The target is a DUF3158 family protein from Comamonadaceae, a family whose name marks it as a domain of unknown function; the sequence used here may be one domain of a longer protein.

Target sequence: MKGERMKGSVEKGLAKPIGSEHAVNHVLWARRAAEDQACQNRIDAKALTGRGTLAHLRQQVATLDAAVLDMRELAAKSKSVIGLRAYLVVHQRSHSGYMFLRWRERSSSRHLPWEEAERLDHGSRQLNEWCRSASRLAQEINARHLSAREAIKRIRDQVDQSEPFMFPRSPISV

The site combines two surfaces. One is helical, with nonpolar residues such as L54, L57, V61, L64 and I152 set among charged ones such as D65, R72, R149 and R156. The other is a loop segment near the end of the chain, from S162 to S173, which includes E163, F165, M166, F167, P168 and R169. A short stretch around Q92 to M99 borders the helices.

The binder is a 75-residue minibinder. Its first strand faces the target's end segment, its first helix lies along the target's helices, and the loop before that helix reaches D65, R72 and the 92–99 stretch.

Starting binder: MKVVKIYEFRIRGKDITVKVLELEDGRLAFRFKYKGKTYDFRFPTKVENLPYPDIIYLLVREIVYETVEEVDEEQ

Here is the predicted structure of the unmutated complex.
């Protein structure tokens, strides 16, 4: 049947699937996760003496920075894929500064829930697969950002317990 | 190198003016004076990823406590 013959020569495909870039992002993510684990072990030892908090904080900020860069990269890629009916944007909550990727519908700019975006028909199997892969990656990146923000919050809570009431928060310039 | 933000934080009962600098390669540094000395701490974070102010406060606070406090605690 002609449909089942299905252009099985996908290697002749003109569009580069996100999967190859996804594999690179997974390697970078895994490397950073391993670095975080090694840093966490050192900080745990120093936490018993009250030292090493700066090293732990710097490691979590590095993890946070990497997640934000990955967010921006994926959002930009989603906007560049011709034919997609949705794209990813980086959203930042104004009060907390927490950042995350979310889908928007291209025609309306309406926010799309994850399930709705993942079932959207873009008119080709390749685009639909790209969207689902990008959606999984976006949620992994969001989880990394959230985890780093929560780890930083735990560091703040530990610091507050040892020396409460030492946090003025008045920036003096823009 | 240029100043991109200036903050005043209260740390150990003192107001500390912190300059956030953009280095020539786009990375950030925090510069401040404490007890007569100038401190300059560089980070791999690029200026386009400038951390939210609560994170900057925590970074500077921990720099003060780990770097400066070590000398004070020994006395």
């Amino acid at each position: 049947m002609k449909g089942e013959r299905m252009k099985g020569s996908v290697e002749k495909g003109l569009a580069k699937p996100i999967g190859s870039e996804h594999a690179v992002n997974h390697v970078l993510w895994a490397r950073r996760a391993a670095e975080d684990q090694a840093c966490q072990n050192r900080i745990d030892a120093k936490a018993l003496t009250g030292r090493g908090t700066l090293a732990h904080l710097r490691q979590q900020v590095a993890t946070l920075d990497a997640a934000v860069l990955d967010m921006r990269e994926l959002a930009a890629k989603s906007k560049s894929v011709i034919g997609l009916r949705a794209y990813l944007v980086v959203h930042q909550r104004s009060h907390s500064g927490y950042m995350f990727l979310r889908w928007r519908e291209r025609s309306s700019s309406r926010h799309l829930p994850w399930e709705e975006a993942e079932r959207l028909d873009h008119g080709s199997r390749q685009l639909n697969e790209w969207c689902r892969s990008a959606s999984r990656l976006a949620q992994e990146i969001n989880a990394r950002h959230l985890s780093a923000r929560e780890a930083i919050k735990r560091i703040r809570d530990q610091v507050d317990q040892s020396e409460p009431f030492m946090f003025p928060r008045s920036p003096i310039s823009v | 190198m240029k100043v991109v933000k200036i903050y005043e934080f209260r740390i150990r009962g003192k107001d500390i003016t912190v300059k956030v600098l953009e280095l020539e390669d786009g990375r950030l540094a925090f510069r401040f004076k404490y007890k007569g000395k100038t401190y300059d701490f560089r980070f791999p974070t690029k200026v386009e990823n400038l951390p939210y102010p609560d994170i900057i406060y925590l970074l500077v606070r921990e720099i003060v406590y780990e770097t400066v406090e070590e000398v004070d605690e020994e006395q």

Every structure and every ranking below is calculated, and none of it has been tested in the lab. Each design is compared with the current lead, which at first is the starting binder.

### Design 1: R10M and E48D

Changing R10 to M and E48 to D together comes out behind in the prediction, so the lead stays. In the lead, R10 on strand 1 rests against target P168, and the backbone of E48, in the loop, hydrogen-bonds to target R72. The new complex isn't modelled confidently enough to read its contacts, and the pair can't be separated. D48 keeps the negative charge, so charge loss at 48 is not the explanation.

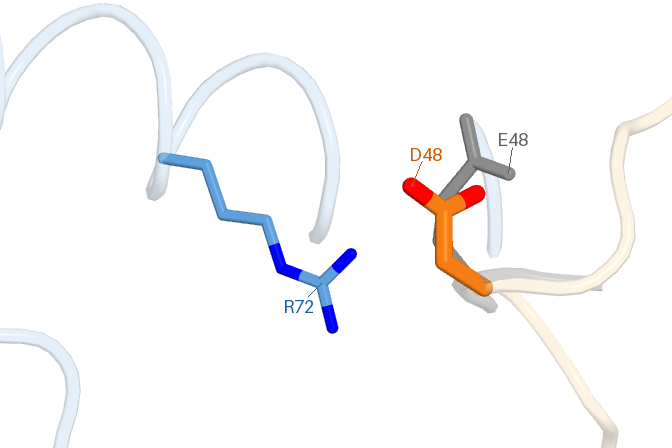
Binder change E48D near target R72, with the old side chain in gray, the new one in orange and the target in blue, laid onto the earlier design's pose. In every panel, a dashed line is a polar contact in that particular model; only those that persist from model to model count as bonds in the text.

### Design 2: K5L

K5L, on strand 1, also comes out behind. K5 has only a marginal contact with target S173, at the edge of the site. With leucine the predicted complex is too uncertain to interpret, and so slight an original contact doesn't explain the drop. The lead is unchanged.

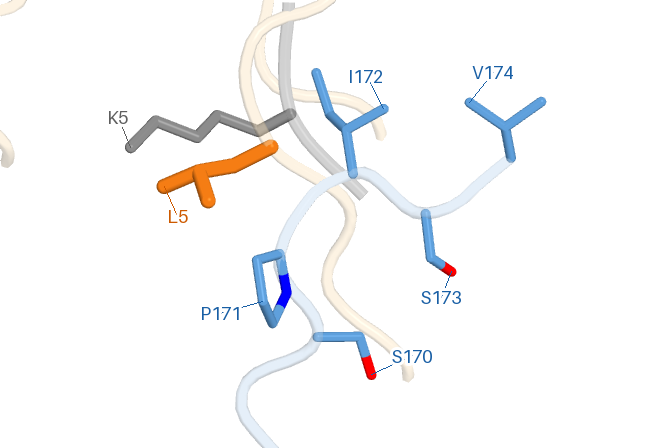
Binder change K5L beside target residues S170 to V174.

### Design 3: L58V and Y65I

This design shortens L58 to V and replaces Y65 with I, both on helix 1, and the prediction places it behind. In the lead, L58 lies against target R156, while Y65 contacts E163 and hydrogen-bonds to it. Isoleucine cannot make that side-chain hydrogen bond, which may contribute. No reliable new pose is available, though, and the two changes can't be told apart here.

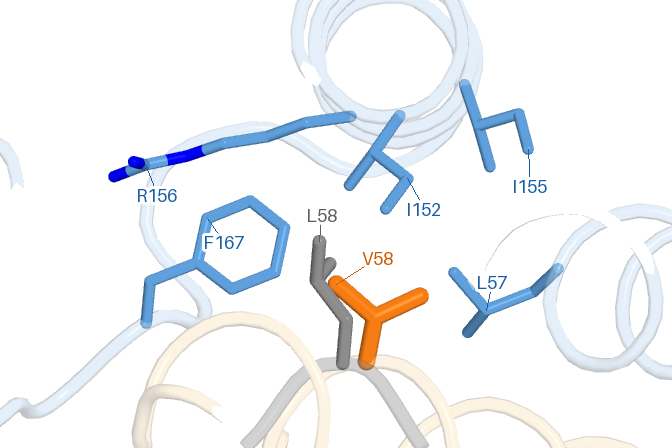
Binder change L58V near target L57, I152, I155, R156 and F167, laid onto the earlier design's pose.

### Design 4: E48Y and Y52S

With E48 changed to Y and Y52 to S, both in the loop before helix 1, the design falls behind the lead. Y52 sits against target S96 and G97 and its side chain hydrogen-bonds to the backbone of S94; E48 offers its backbone to R72. Serine is much smaller than tyrosine, so lost contact area at 52 is a plausible factor. The pair leaves the blame undivided, and the new interface can't be read with confidence.

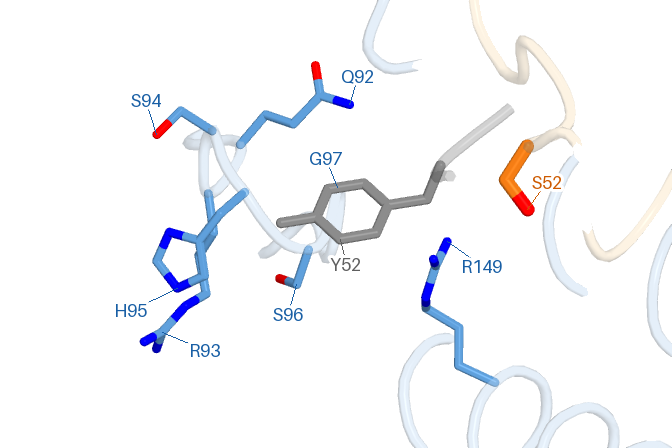
Binder change Y52S near target Q92 to G97 and R149.

### Design 5: E62V

E62V, on helix 1, comes out ahead and becomes the current lead. E62 lies over target T53 and L54; V62 covers both and adds L57. A nonpolar side chain probably suits these leucines better than a charged one. The pose also shifts: F41 now meets L54 and L58 meets L57, while the salt bridge between D54 and target R149 drops out, as does R61's contact with V159.

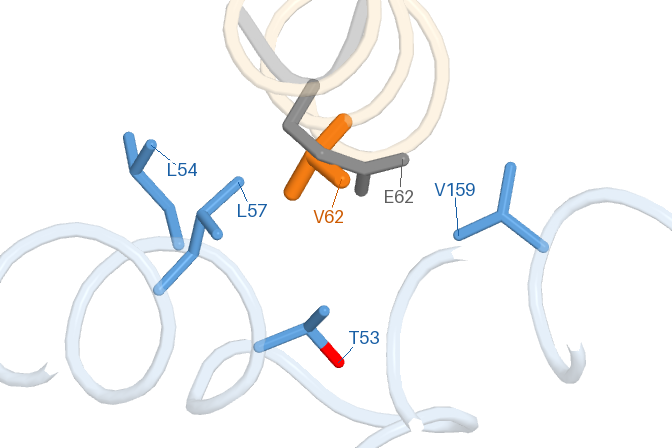
Binder change E62V against target T53, L54, L57 and V159.

### Design 6: V62K

At the same position, V62K comes out far behind, and valine stays. V62 rests on target T53, L54 and L57. Lysine puts a positive charge where the neighbors are largely nonpolar, which likely costs more than its length can repay. The model gives no dependable placement for the new side chain, so its actual contacts remain unknown.

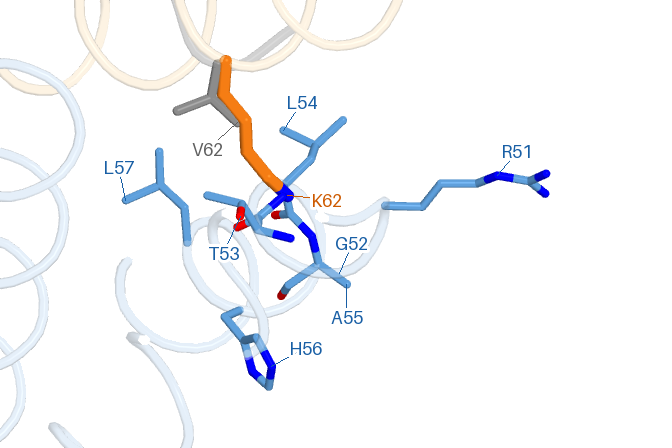
Binder change V62K near target residues R51 to L57, laid onto the earlier design's pose.

### Design 7: E73R

E73R, near the binder's end, comes out far ahead and is the new lead. The contacts at 73 don't explain it: E73 only grazes target R51, and R73 has no lasting contact at all. What changes is elsewhere. As the pose shifts, E8 pairs backbone to backbone with target R169, and F9 settles against M166 and P168. Y52 loses its hydrogen bond to Q92, and Y65 its contact with V159.

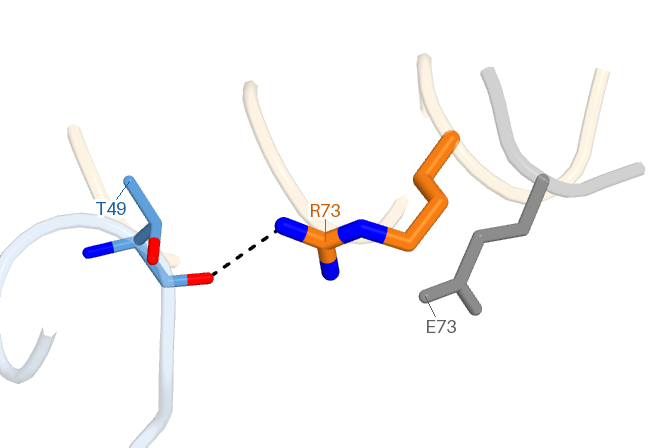
Binder change E73R near target T49, with the old binder laid onto the new pose.

### Design 8: R10F

R10F, on strand 1, falls far behind in the prediction. R10 sits close to target R169, a like-charge pairing that looks unfavorable, and F10 does lie against R169. Removing the repulsion evidently isn't enough. The pose moves, and the loop suffers: N49 loses its contacts with D65 and V68, and L50 loses V61. Why a change on the strand should disturb the loop isn't clear from the contacts. R10 remains in the lead.

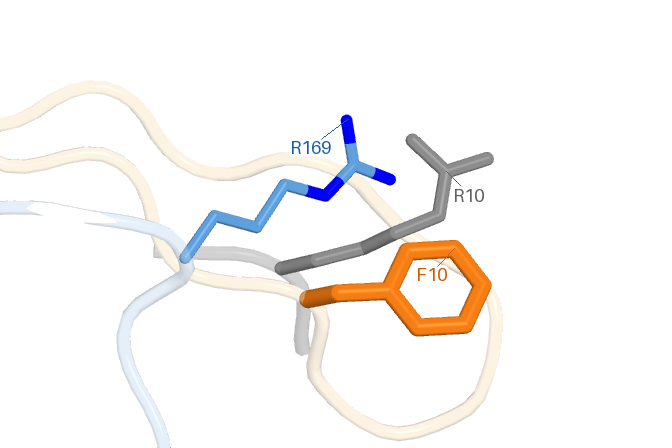
Binder change R10F beside target R169.

### Design 9: E66Q

E66Q, on helix 1, ranks about level with the lead and is not carried forward. E66 contacts target G50, R51 and L54, and its side chain hydrogen-bonds to the backbone of L54. Q66 only skims the same three residues. Glutamine is close to glutamate in size but has no charge, which may be why so little changes overall, despite the looser contact.

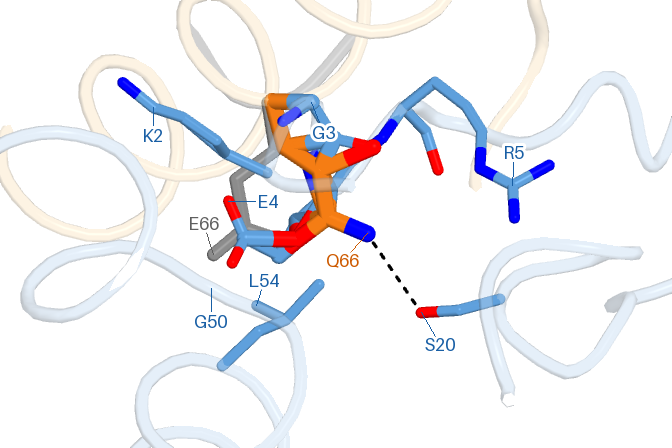
Binder change E66Q near target G50, L54, S20 and residues K2 to R5, with the old binder laid onto the new pose.

### Design 10: F9V and T45N

Changing F9 on strand 1 to V, and T45 in the loop to N, puts the design far behind. F9 spans target M166, F167 and P168, whereas V9 keeps only M166, as might be expected of a smaller side chain. T45 rests on V61 and D65; N45 touches that area only lightly. The shifted pose also costs N49 its contact with V68, L50 its contact with L64 and P51 its contact with M99. Neither change can be singled out, and the lead stands.

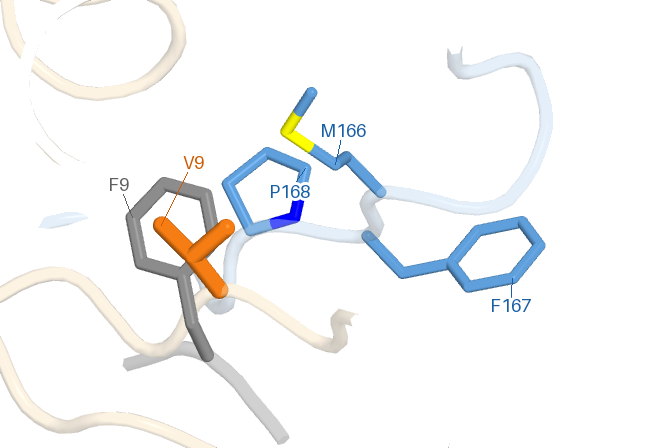
Binder change F9V against target M166, F167 and P168.

### Design 11: I55Y

I55Y, on helix 1, comes out far behind, so isoleucine is kept. I55 sits against target I152, a simple nonpolar match. Tyrosine is bulkier and carries a polar hydroxyl, and may not fit the same space. That is only an inference, because the predicted complex is too unsure to show where Y55 goes.

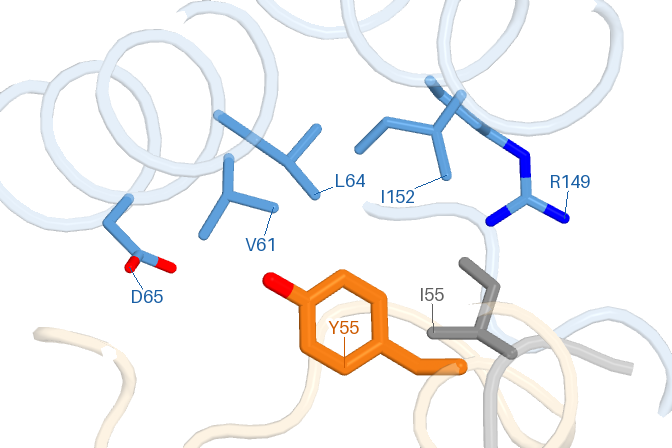
Binder change I55Y near target V61, L64, D65, R149 and I152.

### Design 12: V4F

V4F, on strand 1, makes no real difference to the ranking, and the lead stays as it is. V4 has no stable target contact, and F4 just brushes V174. Around it the pose trades one set of contacts for another: I6 reaches V174, E48 meets R72 and D54 hydrogen-bonds to Y98, while D54 gives up its salt bridge with R149 and Y52 its contact with that same arginine.

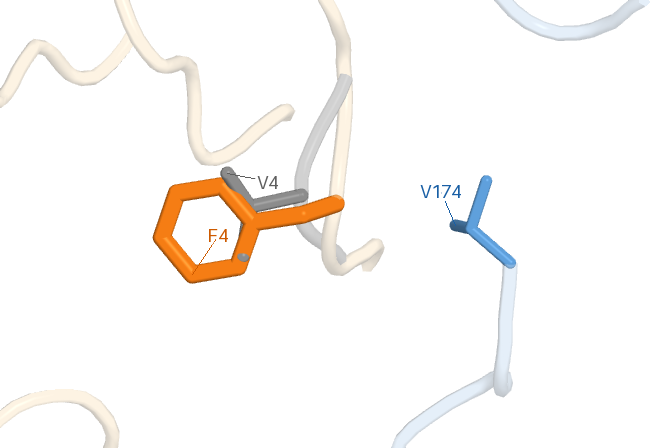
Binder change V4F near target V174, with the old binder laid onto the new pose.

### Design 13: P44L and Y65R

With P44 in the loop changed to L and Y65 on helix 1 to R, the design comes out ahead, and both changes enter the lead. Position 44 grazes target D65 before and after. Y65 contacts L48, E163 and M166 and hydrogen-bonds to E163; R65 hydrogen-bonds to S162 and to the backbone of E163, and lies against F165. Arginine's polar, positively charged end plausibly suits this stretch. On the strand side, R10 now pairs backbone to backbone with F167, and D15 meets R169. The contacts favor R65 as the source of the gain, but P44L is not tested alone.

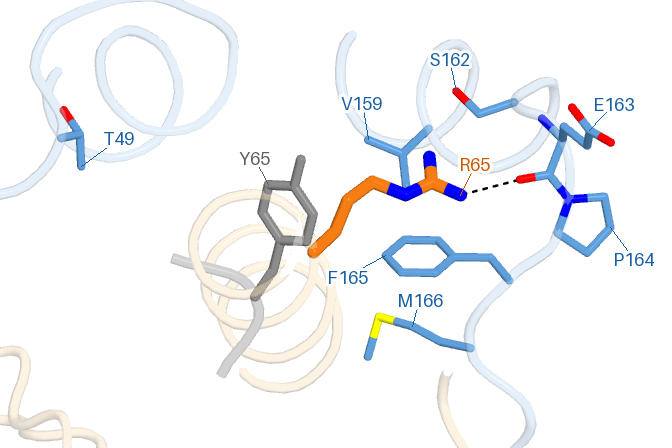
Binder change Y65R near target T49, V159 and residues S162 to M166.

### Design 14: L58V

L58V, now tried alone, comes out far behind. L58 contacts target L57, R156 and V159. V58 keeps L57 and R156, loses V159 and gains I152 and I155, so the count of neighbors is not the problem. Valine's smaller size may leave the surface less well filled. The new pose also loses R10's backbone pairing with F167 and the hydrogen bond from K46's backbone to D65. Leucine stays in the lead.

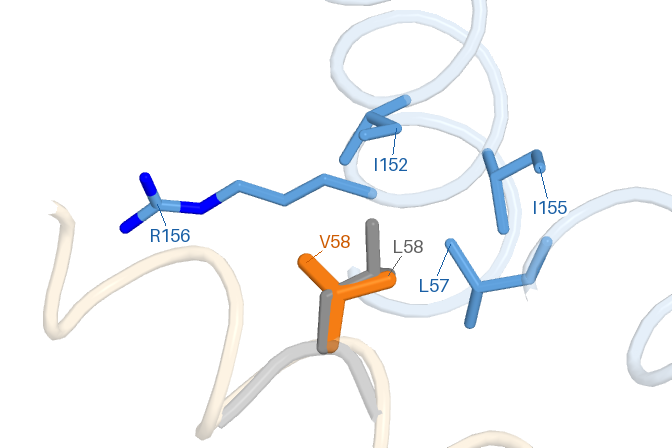
Binder change L58V near target L57, I152, I155 and R156, with the old binder laid onto the new pose.

### Design 15: N49D

N49D, in the loop, falls far behind the lead. N49 hydrogen-bonds to both target D65 and R72 and rests on D65 and V68. Aspartate is nearly the same size but negative, and repulsion from D65 is the likely cost, even with R72 close by. The new interface isn't predicted firmly enough to confirm this.

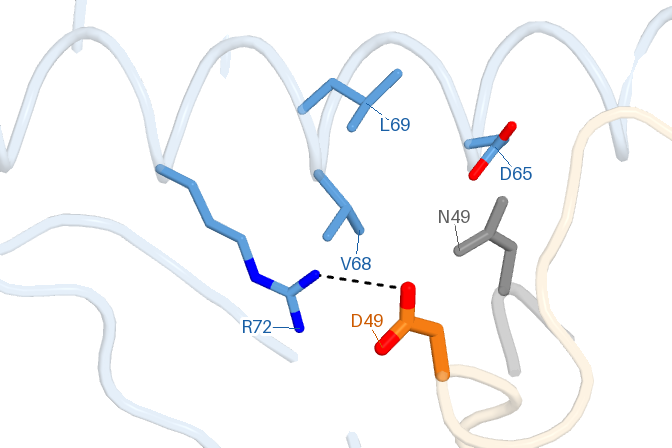
Binder change N49D near target D65, V68, L69 and R72.

### Design 16: I63P

I63P, on helix 1, ranks far behind, and the lead keeps isoleucine. Both I63 and P63 sit against target L54, so the local contact survives. Proline disrupts helices, and that is the probable cause. The strand loses its backbone pairings with R169 and F167, and F9 loses M166, although F41 and F43 pick up new contacts with R58, V61 and D65.

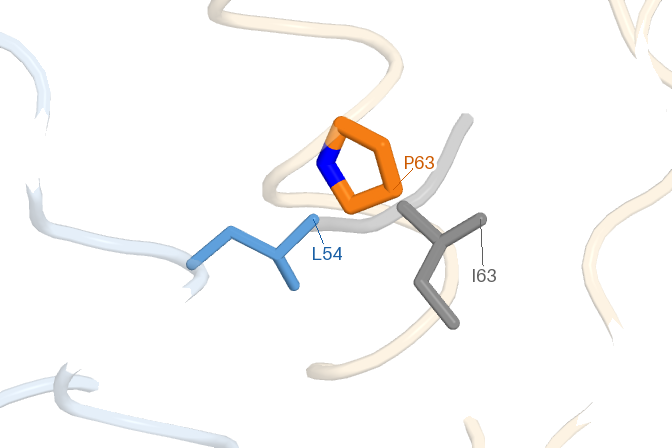
Binder change I63P beside target L54.

### The resulting binder

The best design is the lead from design 13, carrying E62V, E73R, P44L and Y65R. It ranks far ahead of the starting binder in the prediction, and its modelled interface is confident.

Final binder: MKVVKIYEFRIRGKDITVKVLELEDGRLAFRFKYKGKTYDFRFLTKVENLPYPDIIYLLVRVIVRETVEEVDREQ

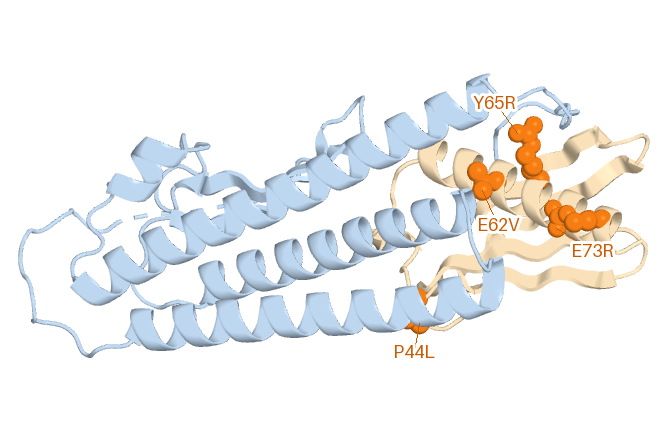
The whole final complex, with the target in pale blue, the binder in pale orange and the side chains that differ from the start as orange spheres.

### What this target wants from a binder

The predictions favor a nonpolar helix face against the target's helices. Position 62 wants a compact nonpolar side chain over T53, L54 and L57: valine ranks above glutamate and far above lysine. Position 58 wants leucine rather than valine, and 55 wants isoleucine rather than tyrosine. Position 63 should not be proline.

In the loop, position 49 wants a neutral polar side chain that can bond with both D65 and R72; a negative charge there is best avoided. Y52 and E48 also look worth keeping, since the final model has Y52 against L64, G97, H145 and R149, and E48 in a salt bridge with R72. Their changes were only tried in pairs, so that advice is weaker.

Against the end segment, F9 covers M166 and P168, and the one design that shrinks it does badly, though T45N came with it. R10 is better left alone: phenylalanine ranks far behind, despite the nearby R169. At 65, arginine near S162, E163 and F165 looks favorable, with P44L sharing the credit. Opposite charges fit elsewhere too, as modelled for D15 with R169, D54 with R149 and R156, and R61 with D160, though none of these three was varied.

Some positions teach caution. E66Q and V4F hardly matter to the ranking, while K5L and E73R matter more than their contacts can explain.